# Recognition of a thioredoxin family protein by an antibody Fv

The target was a thioredoxin family protein from *Anaerolinea thermolimosa*. Its site comprised the end of one helix, the loop and strand that follow it, and the neighbouring C-terminal helix.

Target sequence: MNVKILGSGCASCKSMYNDVTRIVARNGWEVEVEYIQDLEKILAYGVMATPVLVVDEKVAMLGRRGSSKIERVLREAIKMQIS

Starting Fv: VH: EVQLQQSGPELVKPGASVKVSCKASGYTLSSVYVYWVKQNHGESLEWIAYIYALDDLKFYNQKFQGKATVTLDKSSSTAFMHLNSLTSEDSAVYYCARSGSNRQFWGQGTLVTVSA VL: QAVVTQESALTTSPGETVTLTCRSSTGAMDEEHYANWVQEKPDHLFSGLIGVQNTRRPGVPARFSGSLTGDKAVLTITGAQTEDEAIYFCALRHNPNYVFGGGTKLTVL

Computed backbone of the complex, before any changes:
Amino acid sequence: MNVKILGSGCASCKSMYNDVTRIVARNGWEVEVEYIQDLEKILAYGVMATPVLVVDEKVAMLGRRGSSKIERVLREAIKMQIS
Amino acid sequence: EVQLQQSGPELVKPGASVKVSCKASGYTLSSVYVYWVKQNHGESLEWIAYIYALDDLKFYNQKFQGKATVTLDKSSSTAFMHLNSLTSEDSAVYYCARSGSNRQFWGQGTLVTVSA
Amino acid sequence: QAVVTQESALTTSPGETVTLTCRSSTGAMDEEHYANWVQEKPDHLFSGLIGVQNTRRPGVPARFSGSLTGDKAVLTITGAQTEDEAIYFCALRHNPNYVFGGGTKLTVL
């Protein structure tokens, strides 16, 4: 599983990145985590604003949300891989 | 290929401290976990701690809280485990392991012997 | 406080399918009780076999597979080979903790 945070380096973008890394670490998930700041790559996802959470090349969350919602999204993606 | 090189064997007296090093070569420490494991004389294994490298977040087995302290130096790609107040019960082989990107690598082990 | 139980020893023959089990004292297995499988060969040579999500690690032969059923994790070796003679440890995860089983010594005759 690959997890990307699309962000310009803003406070909300860094906050989402930190939430994702802490959630991954606390659960011991072996996933790739990338912080993508290249504007051309970000626009290729068809999004108009950052931050954006992308899971296995699909947009999973637009804008910064609470850490519990991020964890739920990631946990559901992990469940889909197991089943 | 990735290799994990651990520091050499330690012979120490009760009450001393030891610091085991684990240097990774052939990769950058990023989306990876560094695990520390104790192998006892009966060949049983105990998990000591892990570090998630991206945010330097550390998790300890409650049994080893106060005994072990783990750290990561990203600039040298080296993890460390410090064991304090050593007793004969701490005599074991200590391993580091790296997990990430579906891969796992183990160090060669560091023998720690606590002898009066 | 979890205890993880494995068979102490198993014997098989080349070409046979063997299953190793790993059970937690705390109950049923699910996606929050991940099993890691590790092989120890002579002279303390450790290799990771199966990681989180029962994923076979790169370079591990296809005859190795992991699964989770009910109350246990299972490592299956389909068509065992003589080089598979080793000690096999499972480590079960109860976030954030890992608990190792006692290890299974597999003999291939």
């Amino acid at each position: 599983m690959n997890v990307k945070i699309l962000g310009s380096g803003c406070a909300s973008c860094k906050s989402m990145y930190n939430d994702v890394t802490r959630i991954v670490a606390r659960n011991g998930w072996e996933v790739e985590v990338e912080y993508i700041q290249d504007l051309e790559k970000i626009l290729a996802y068809g999004v108009m604003a950052t931050p954006v959470l992308v899971v296995d090349e699909k947009v999973a969350m637009l804008g910064r949300r609470g850490s519990s919602k991020i964890e739920r999204v990631l946990r559901e993606a992990i469940k889909m891989q197991i089943s | 290929e990735v290799q994990l090189q651990q520091s050499g064997p330690e012979l120490v007296k009760p009450g001393a401290s030891v610091k085991v090093s684990c240097k990774a070569s052939g990769y950058t420490l990023s989306s990876v976990y560094v695990y520390w494991v104790k192998q006892n004389h009966g060949e049983s294994l105990e998990w000591i701690a892990y570090i998630y490298a991206l945010d330097d977040l550390k998790f300890y087995n409650q049994k080893f809280q106060g005994k072990a302290t783990v750290t990561l130096d990203k600039s040298s790609s080296t993890a460390f485990m410090h064991l304090n107040s050593l007793t004969s019960e701490d005599s074991a082989v200590y391993y580091c392991a790296r997990s990430g990107s579906n891969r796992q690598f183990w160090g060669q082990g560091t023998l720690v012997t606590v002898s009066a | 406080q979890a205890v993880v139980t494995q068979e102490s020893a198993l014997t098989t023959s080349p070409g046979e399918t063997v299953t190793l089990t790993c059970r937690s004292s705390t109950g049923a297995m699910d996606e929050e009780h991940y099993a890691n499988w590790v092989q120890e060969k002579p002279d303390h040579l450790f290799s990771g076999l199966i990681g989180v999500q029962n994923t076979r690690r790169p370079g591990v032969p296809a005859r190795f597979s992991g699964s989770l059923t009910g109350d246990k994790a299972v490592l299956t070796i389909t068509g065992a080979q003589t080089e598979d003679e080793a000690i096999y440890f499972c480590a079960l995860r109860h976030n954030p903790n890992y608990v190792f089983g006692g290890g299974t010594k597999l003999t291939v005759l």

All structures and outcomes here were computed rather than measured, each effect reflecting how a model judged the predicted interface. Binder residues carry H: or L: for the heavy or light chain, and target residues have no prefix. Numbering is sequential along each chain and follows no antibody scheme.

At the start, the heavy chain lay along the stretch from T21 to V33, while the light chain reached the loop and formed salt bridges with E30, R75 and K79. Each mutant was made from, and compared with, the best design so far, called the parent.

## H:Y52V

The ring of H:Y52, in CDR-H2, rested against T21, V24 and A25 on the target helix. With valine in its place, the mutant ranked worse than the parent.

Valine reached only A25. Nearby, H:S31 and H:Y33 lost hydrogen bonds to the target backbone, although H:Y35 and H:Y50 gained contacts. The short, branched side chain probably could not cover the helical surface that the ring had spanned.

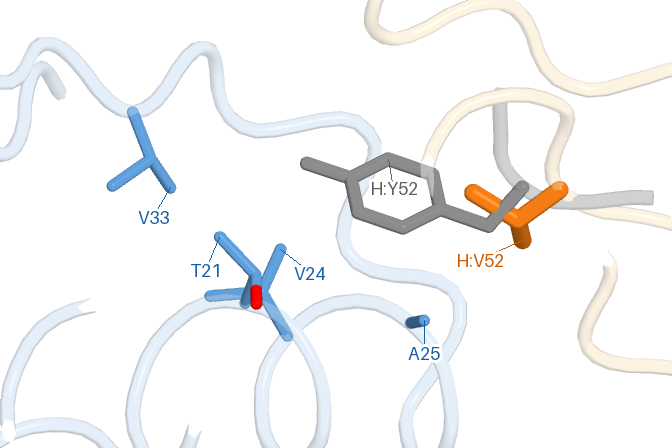
H:Y52V is shown with the old side chain in gray, the new one in orange, and target residues T21, V24, A25 and V33 in blue. These views use one predicted model apiece and draw its polar contacts as dashes; only those that persist from model to model count as bonds in the text.

## H:L54F

H:L54, also in CDR-H2, lay between T21 on the helix and V33 on the strand. Its replacement by phenylalanine made the modelled interaction much weaker.

The ring gave up both contacts and merely grazed Y17, and H:S31 lost its hydrogen bond to the V33 backbone. This space seemed to suit leucine better than a larger, flat group.

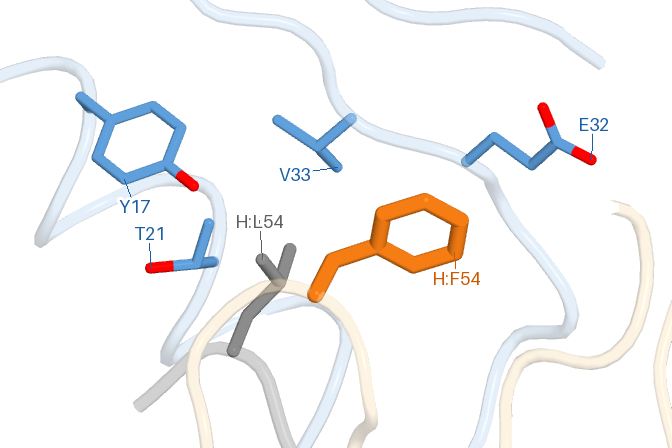
H:L54F is shown with target residues Y17, T21, E32 and V33.

## H:L54W

The same leucine, in contact with T21 and V33, was next changed to tryptophan. By the model, this mutant was far less likely to bind.

No reliable arrangement of the complex emerged, so its contacts could not be read. Together with the phenylalanine result, this suggested little room for aromatic bulk here.

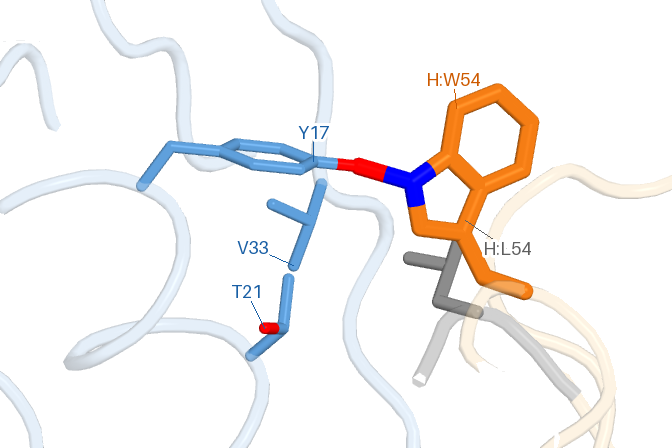
H:L54W is shown with target residues Y17, T21 and V33.

## H:Y33D

H:Y33, in CDR-H1, hydrogen-bonded to the backbone of V24 and W29 and lay against A25, G28, W29 and E30. The aspartate mutant ranked far worse.

The model could not place this Fv with confidence. Aspartate presumably lacked the reach and surface of tyrosine, and its charge may have been unwelcome near E30.

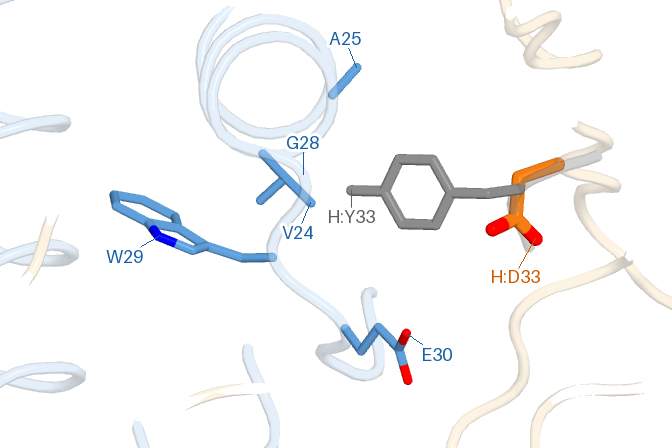
H:Y33D is laid onto the parent's pose, with target residues V24, A25, G28, W29 and E30.

## H:Y33S

Serine was then substituted for the same tyrosine, which spanned the helix end and loop from V24 to E30. The modelled interaction became far weaker.

Again the binding geometry was uncertain. Because serine is neutral, charge alone could not explain both results. The position probably needed a ring to cover the loop and hold a hydroxyl within reach of the backbone.

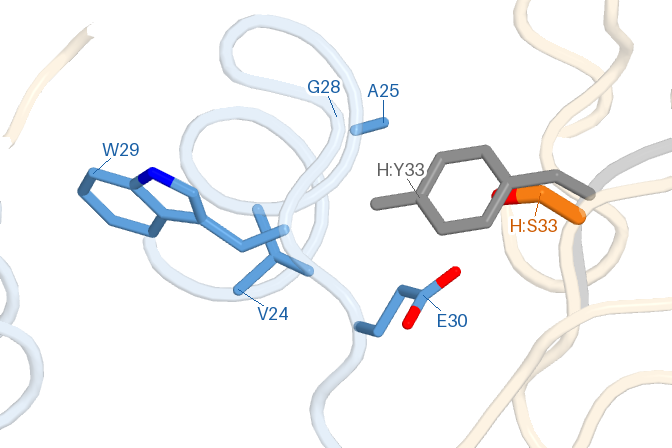
H:Y33S is shown with target residues V24, A25, G28, W29 and E30.

## L:T55N

L:T55, in CDR-L2, had no lasting contact with the target. Replacing it with asparagine gave a mutant that ranked better and became the parent.

The asparagine only brushed E30, but L:H33 in CDR-L1 now lay against W29 and hydrogen-bonded to it. The benefit may therefore have been indirect, arising from how the light chain settled around the target loop.

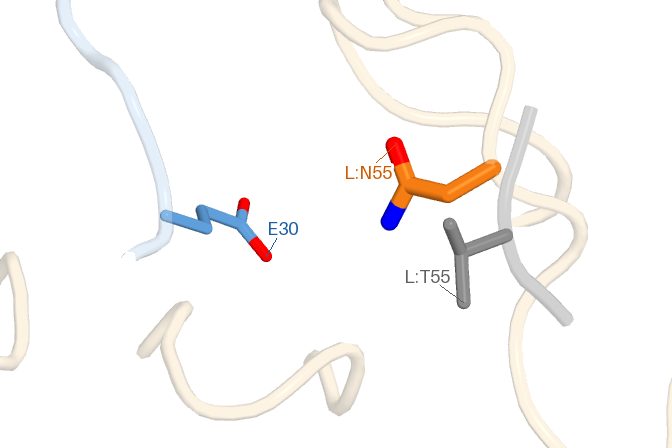
L:T55N is shown with target residue E30.

## H:R103Y

H:R103, in CDR-H3, made only glancing contact with E30. Tyrosine here left the Fv far less likely to bind, according to the model.

The tyrosine found no steady partner, and the Fv shifted. The light chain gained contacts with W29, E30 and Q81, while H:Y33 and H:Y50 lost their hold on A25 and H:D55 its bond to T21. The arginine's slight contact did not explain so large an effect, though its charge near E30 may have helped orient the Fv.

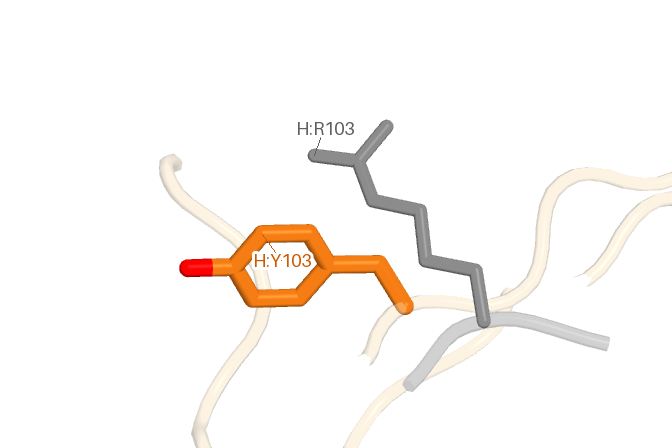
H:R103Y is shown with no target residue close enough to be drawn.

## H:Y50E

H:Y50, in CDR-H2, formed a hydrogen bond to the backbone of A25. When it became glutamate, the design ranked far below the parent.

The prediction offered no dependable pose. A tyrosine hydroxyl can donate a hydrogen bond to an exposed carbonyl at a helix end, whereas a carboxylate cannot and would probably be repelled there.

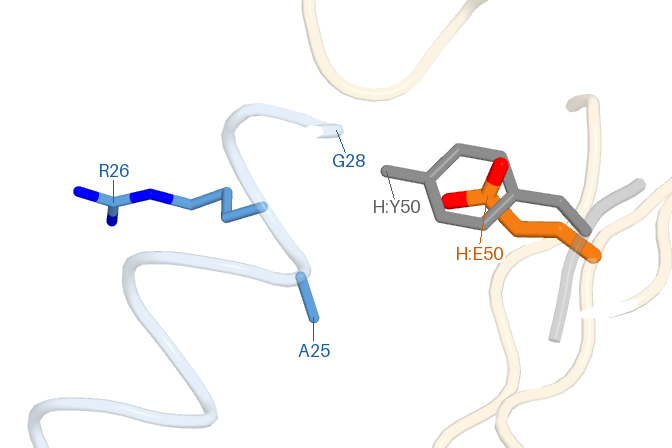
H:Y50E is laid onto the parent's pose, with target residues A25, R26 and G28.

## H:Y50F/L:V52L

This mutant removed the hydroxyl of H:Y50, bonded to the A25 backbone, and enlarged L:V52, a CDR-L2 residue that lightly touched G28 in the parent. The modelled interaction weakened greatly.

In a shifted pose, the phenylalanine scarcely reached A25, while the leucine sat against W29, I78 and I82. H:Y52 and H:D55 gained polar contacts with T21 and R22 respectively, but H:S31 and H:Y33 lost backbone hydrogen bonds. The missing hydroxyl was a plausible cause, although the two replacements could not be judged separately.

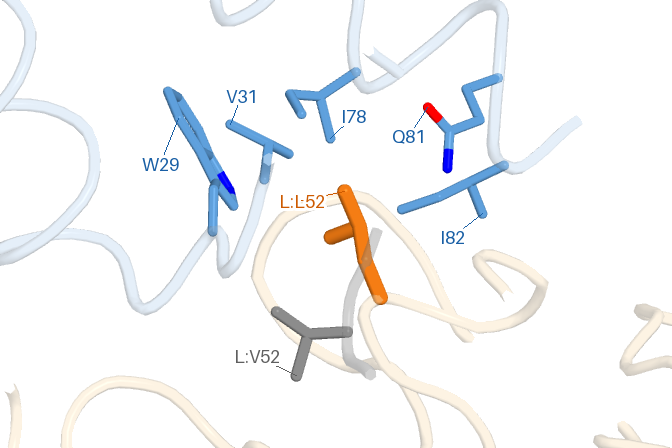
L:V52L is shown with the parent laid onto the new pose, beside target residues W29, V31, I78, Q81 and I82.

## H:F59Y

H:F59, in CDR-H2, leaned on A25 and R26. The tyrosine mutant ranked about the same, and the parent was retained.

The new ring kept the same partners, so the added hydroxyl appeared to be tolerated without contributing much.

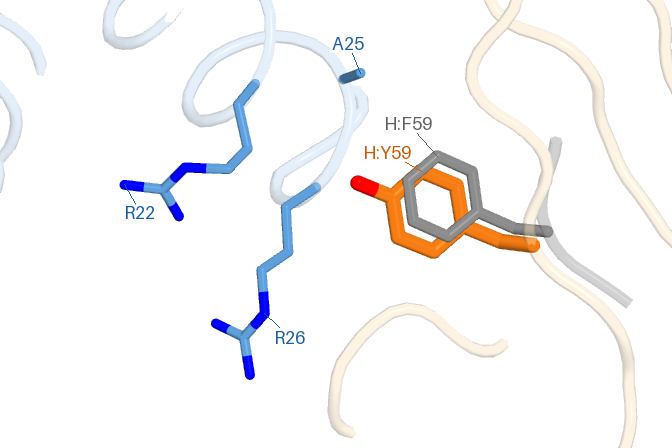
H:F59Y is shown with target residues R22, A25 and R26.

## H:S101Q/L:Q53M

Glutamine replaced H:S101 in CDR-H3, and methionine replaced L:Q53 in CDR-L2. The serine had hydrogen-bonded to E32, while L:Q53 had touched W29, I78 and I82 and bonded to Q81 and the E30 backbone. The modelled interaction grew stronger, and both replacements were carried forward.

H:Q101 had no persistent contact in this structure. L:M53 nestled among W29, E30, V31 and I78, and L:E32 gained contacts with W29 and R75. A flexible, nonpolar side chain plausibly suited this largely hydrophobic patch, but neither replacement was tested alone.

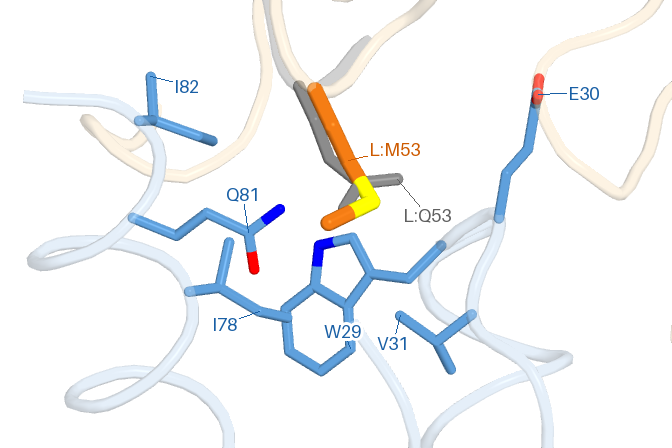
L:Q53M is shown with target residues W29, E30, V31, I78, Q81 and I82.

## H:Y50W

H:Y50, still bonded to the A25 backbone, was exchanged for tryptophan. The model rated binding much less likely.

The indole touched A25 without the hydrogen bond. H:F59 lost contact with A25 and R26, and the salt bridge between L:D30 and R75 disappeared. Every mutant at this position had lacked the tyrosine hydroxyl, which suggested that an aromatic ring alone was insufficient.

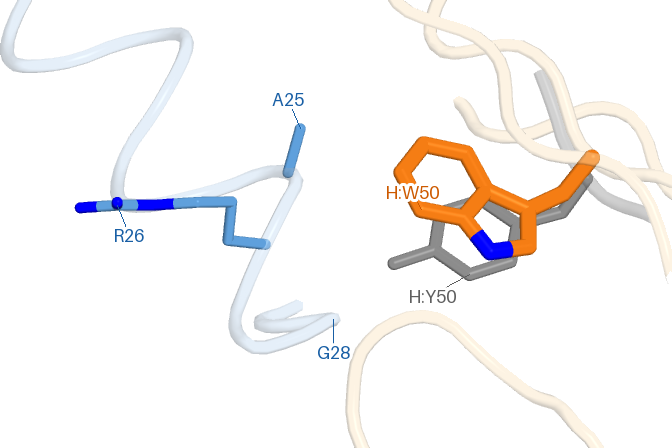
H:Y50W is shown with target residues A25, R26 and G28.

## H:L29S

H:L29, in CDR-H1, made no consistent contact with the target. Serine left the ranking essentially unchanged and was not kept.

It just skimmed E32, and the position probably lay too far toward the edge of the interface to matter much.

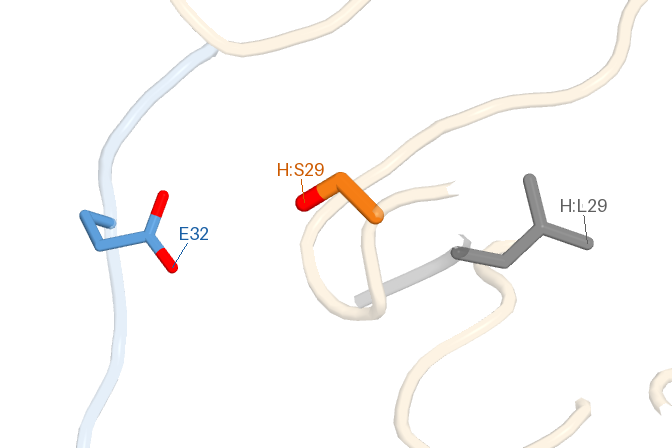
H:L29S is shown with target residue E32.

## H:F59L

The ring of H:F59, lying across A25 and R26, was traded for leucine. This mutant ranked worse.

Leucine kept only R26. H:Y50 and H:D55 gained contacts with G28 and R22 respectively, but L:D30 parted from R75 and L:E32 from W29. Since tyrosine had been tolerated, a broad aromatic face seemed to be the useful feature.

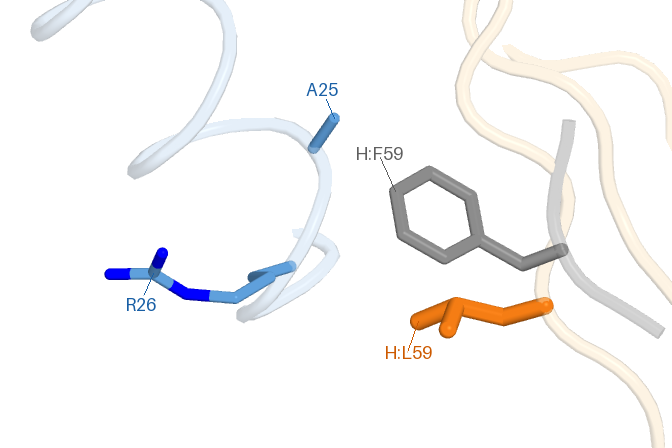
H:F59L is shown with target residues A25 and R26.

## H:D55I

H:D55, in CDR-H2, hydrogen-bonded to T21. With isoleucine there, the Fv was more likely to bind, by the model, and the replacement was kept.

Isoleucine lay against T21 and R22, while H:L57 lost contact with A25 and L:E32 with W29. Covering the nonpolar parts of threonine and arginine may have been worth more than a hydrogen bond from a carboxylate, which is costly to remove from water.

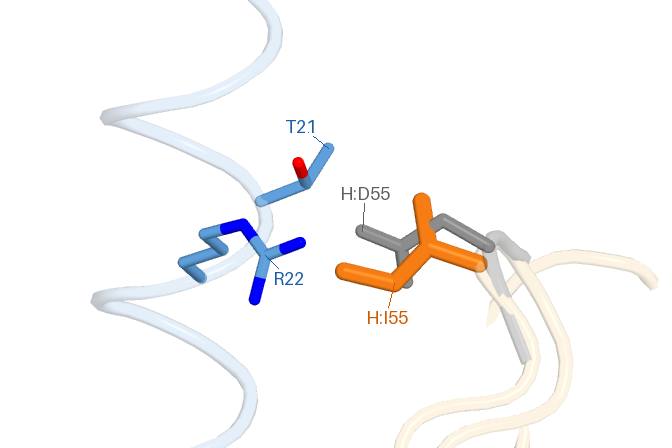
H:D55I is shown with target residues T21 and R22.

## The final design

The best design overall carried H:D55I/H:S101Q/L:Q53M/L:T55N. It ranked far better than the starting Fv, and its interface was predicted with confidence. In this structure H:Q101 did hydrogen-bond to E32, and L:M53 also reached I82.

Final Fv: VH: EVQLQQSGPELVKPGASVKVSCKASGYTLSSVYVYWVKQNHGESLEWIAYIYALIDLKFYNQKFQGKATVTLDKSSSTAFMHLNSLTSEDSAVYYCARSGQNRQFWGQGTLVTVSA VL: QAVVTQESALTTSPGETVTLTCRSSTGAMDEEHYANWVQEKPDHLFSGLIGVMNNRRPGVPARFSGSLTGDKAVLTITGAQTEDEAIYFCALRHNPNYVFGGGTKLTVL

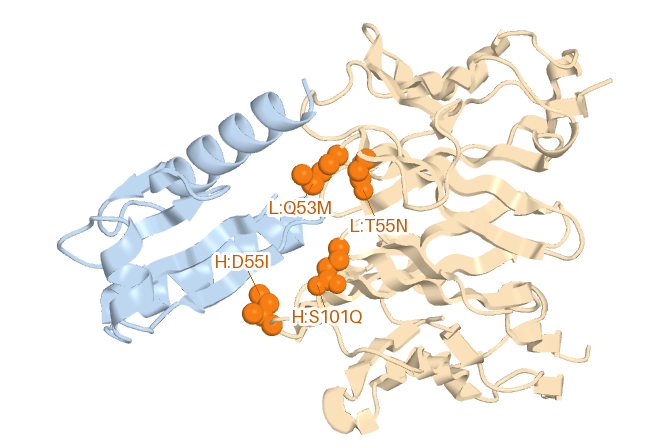
The whole final complex is shown with the target in pale blue, the binder in pale orange, and side chains that differ from the start as orange spheres.

## What this target asked of a binder

The predictions favored tyrosines at H:33 and H:50, where they bonded to the target backbone at the helix end and loop. Around them, the preferred residues were tyrosine at H:52, phenylalanine or tyrosine at H:59, leucine at H:54, and isoleucine at H:55 against T21 and R22.

In the light chain, the model favored asparagine at L:55 and methionine at L:53 near W29 and I78, the latter tested only alongside H:Q101. Acidic CDR-L1 residues paired with R75 and K79, L:R57 paired with E30, and L:R93 and L:N95 held N27, although none of these was varied.

The predictions argued against small or acidic replacements for the central aromatic residues, tryptophan at H:50, aromatic bulk at H:54, and tyrosine in place of H:R103, however little that arginine appeared to touch.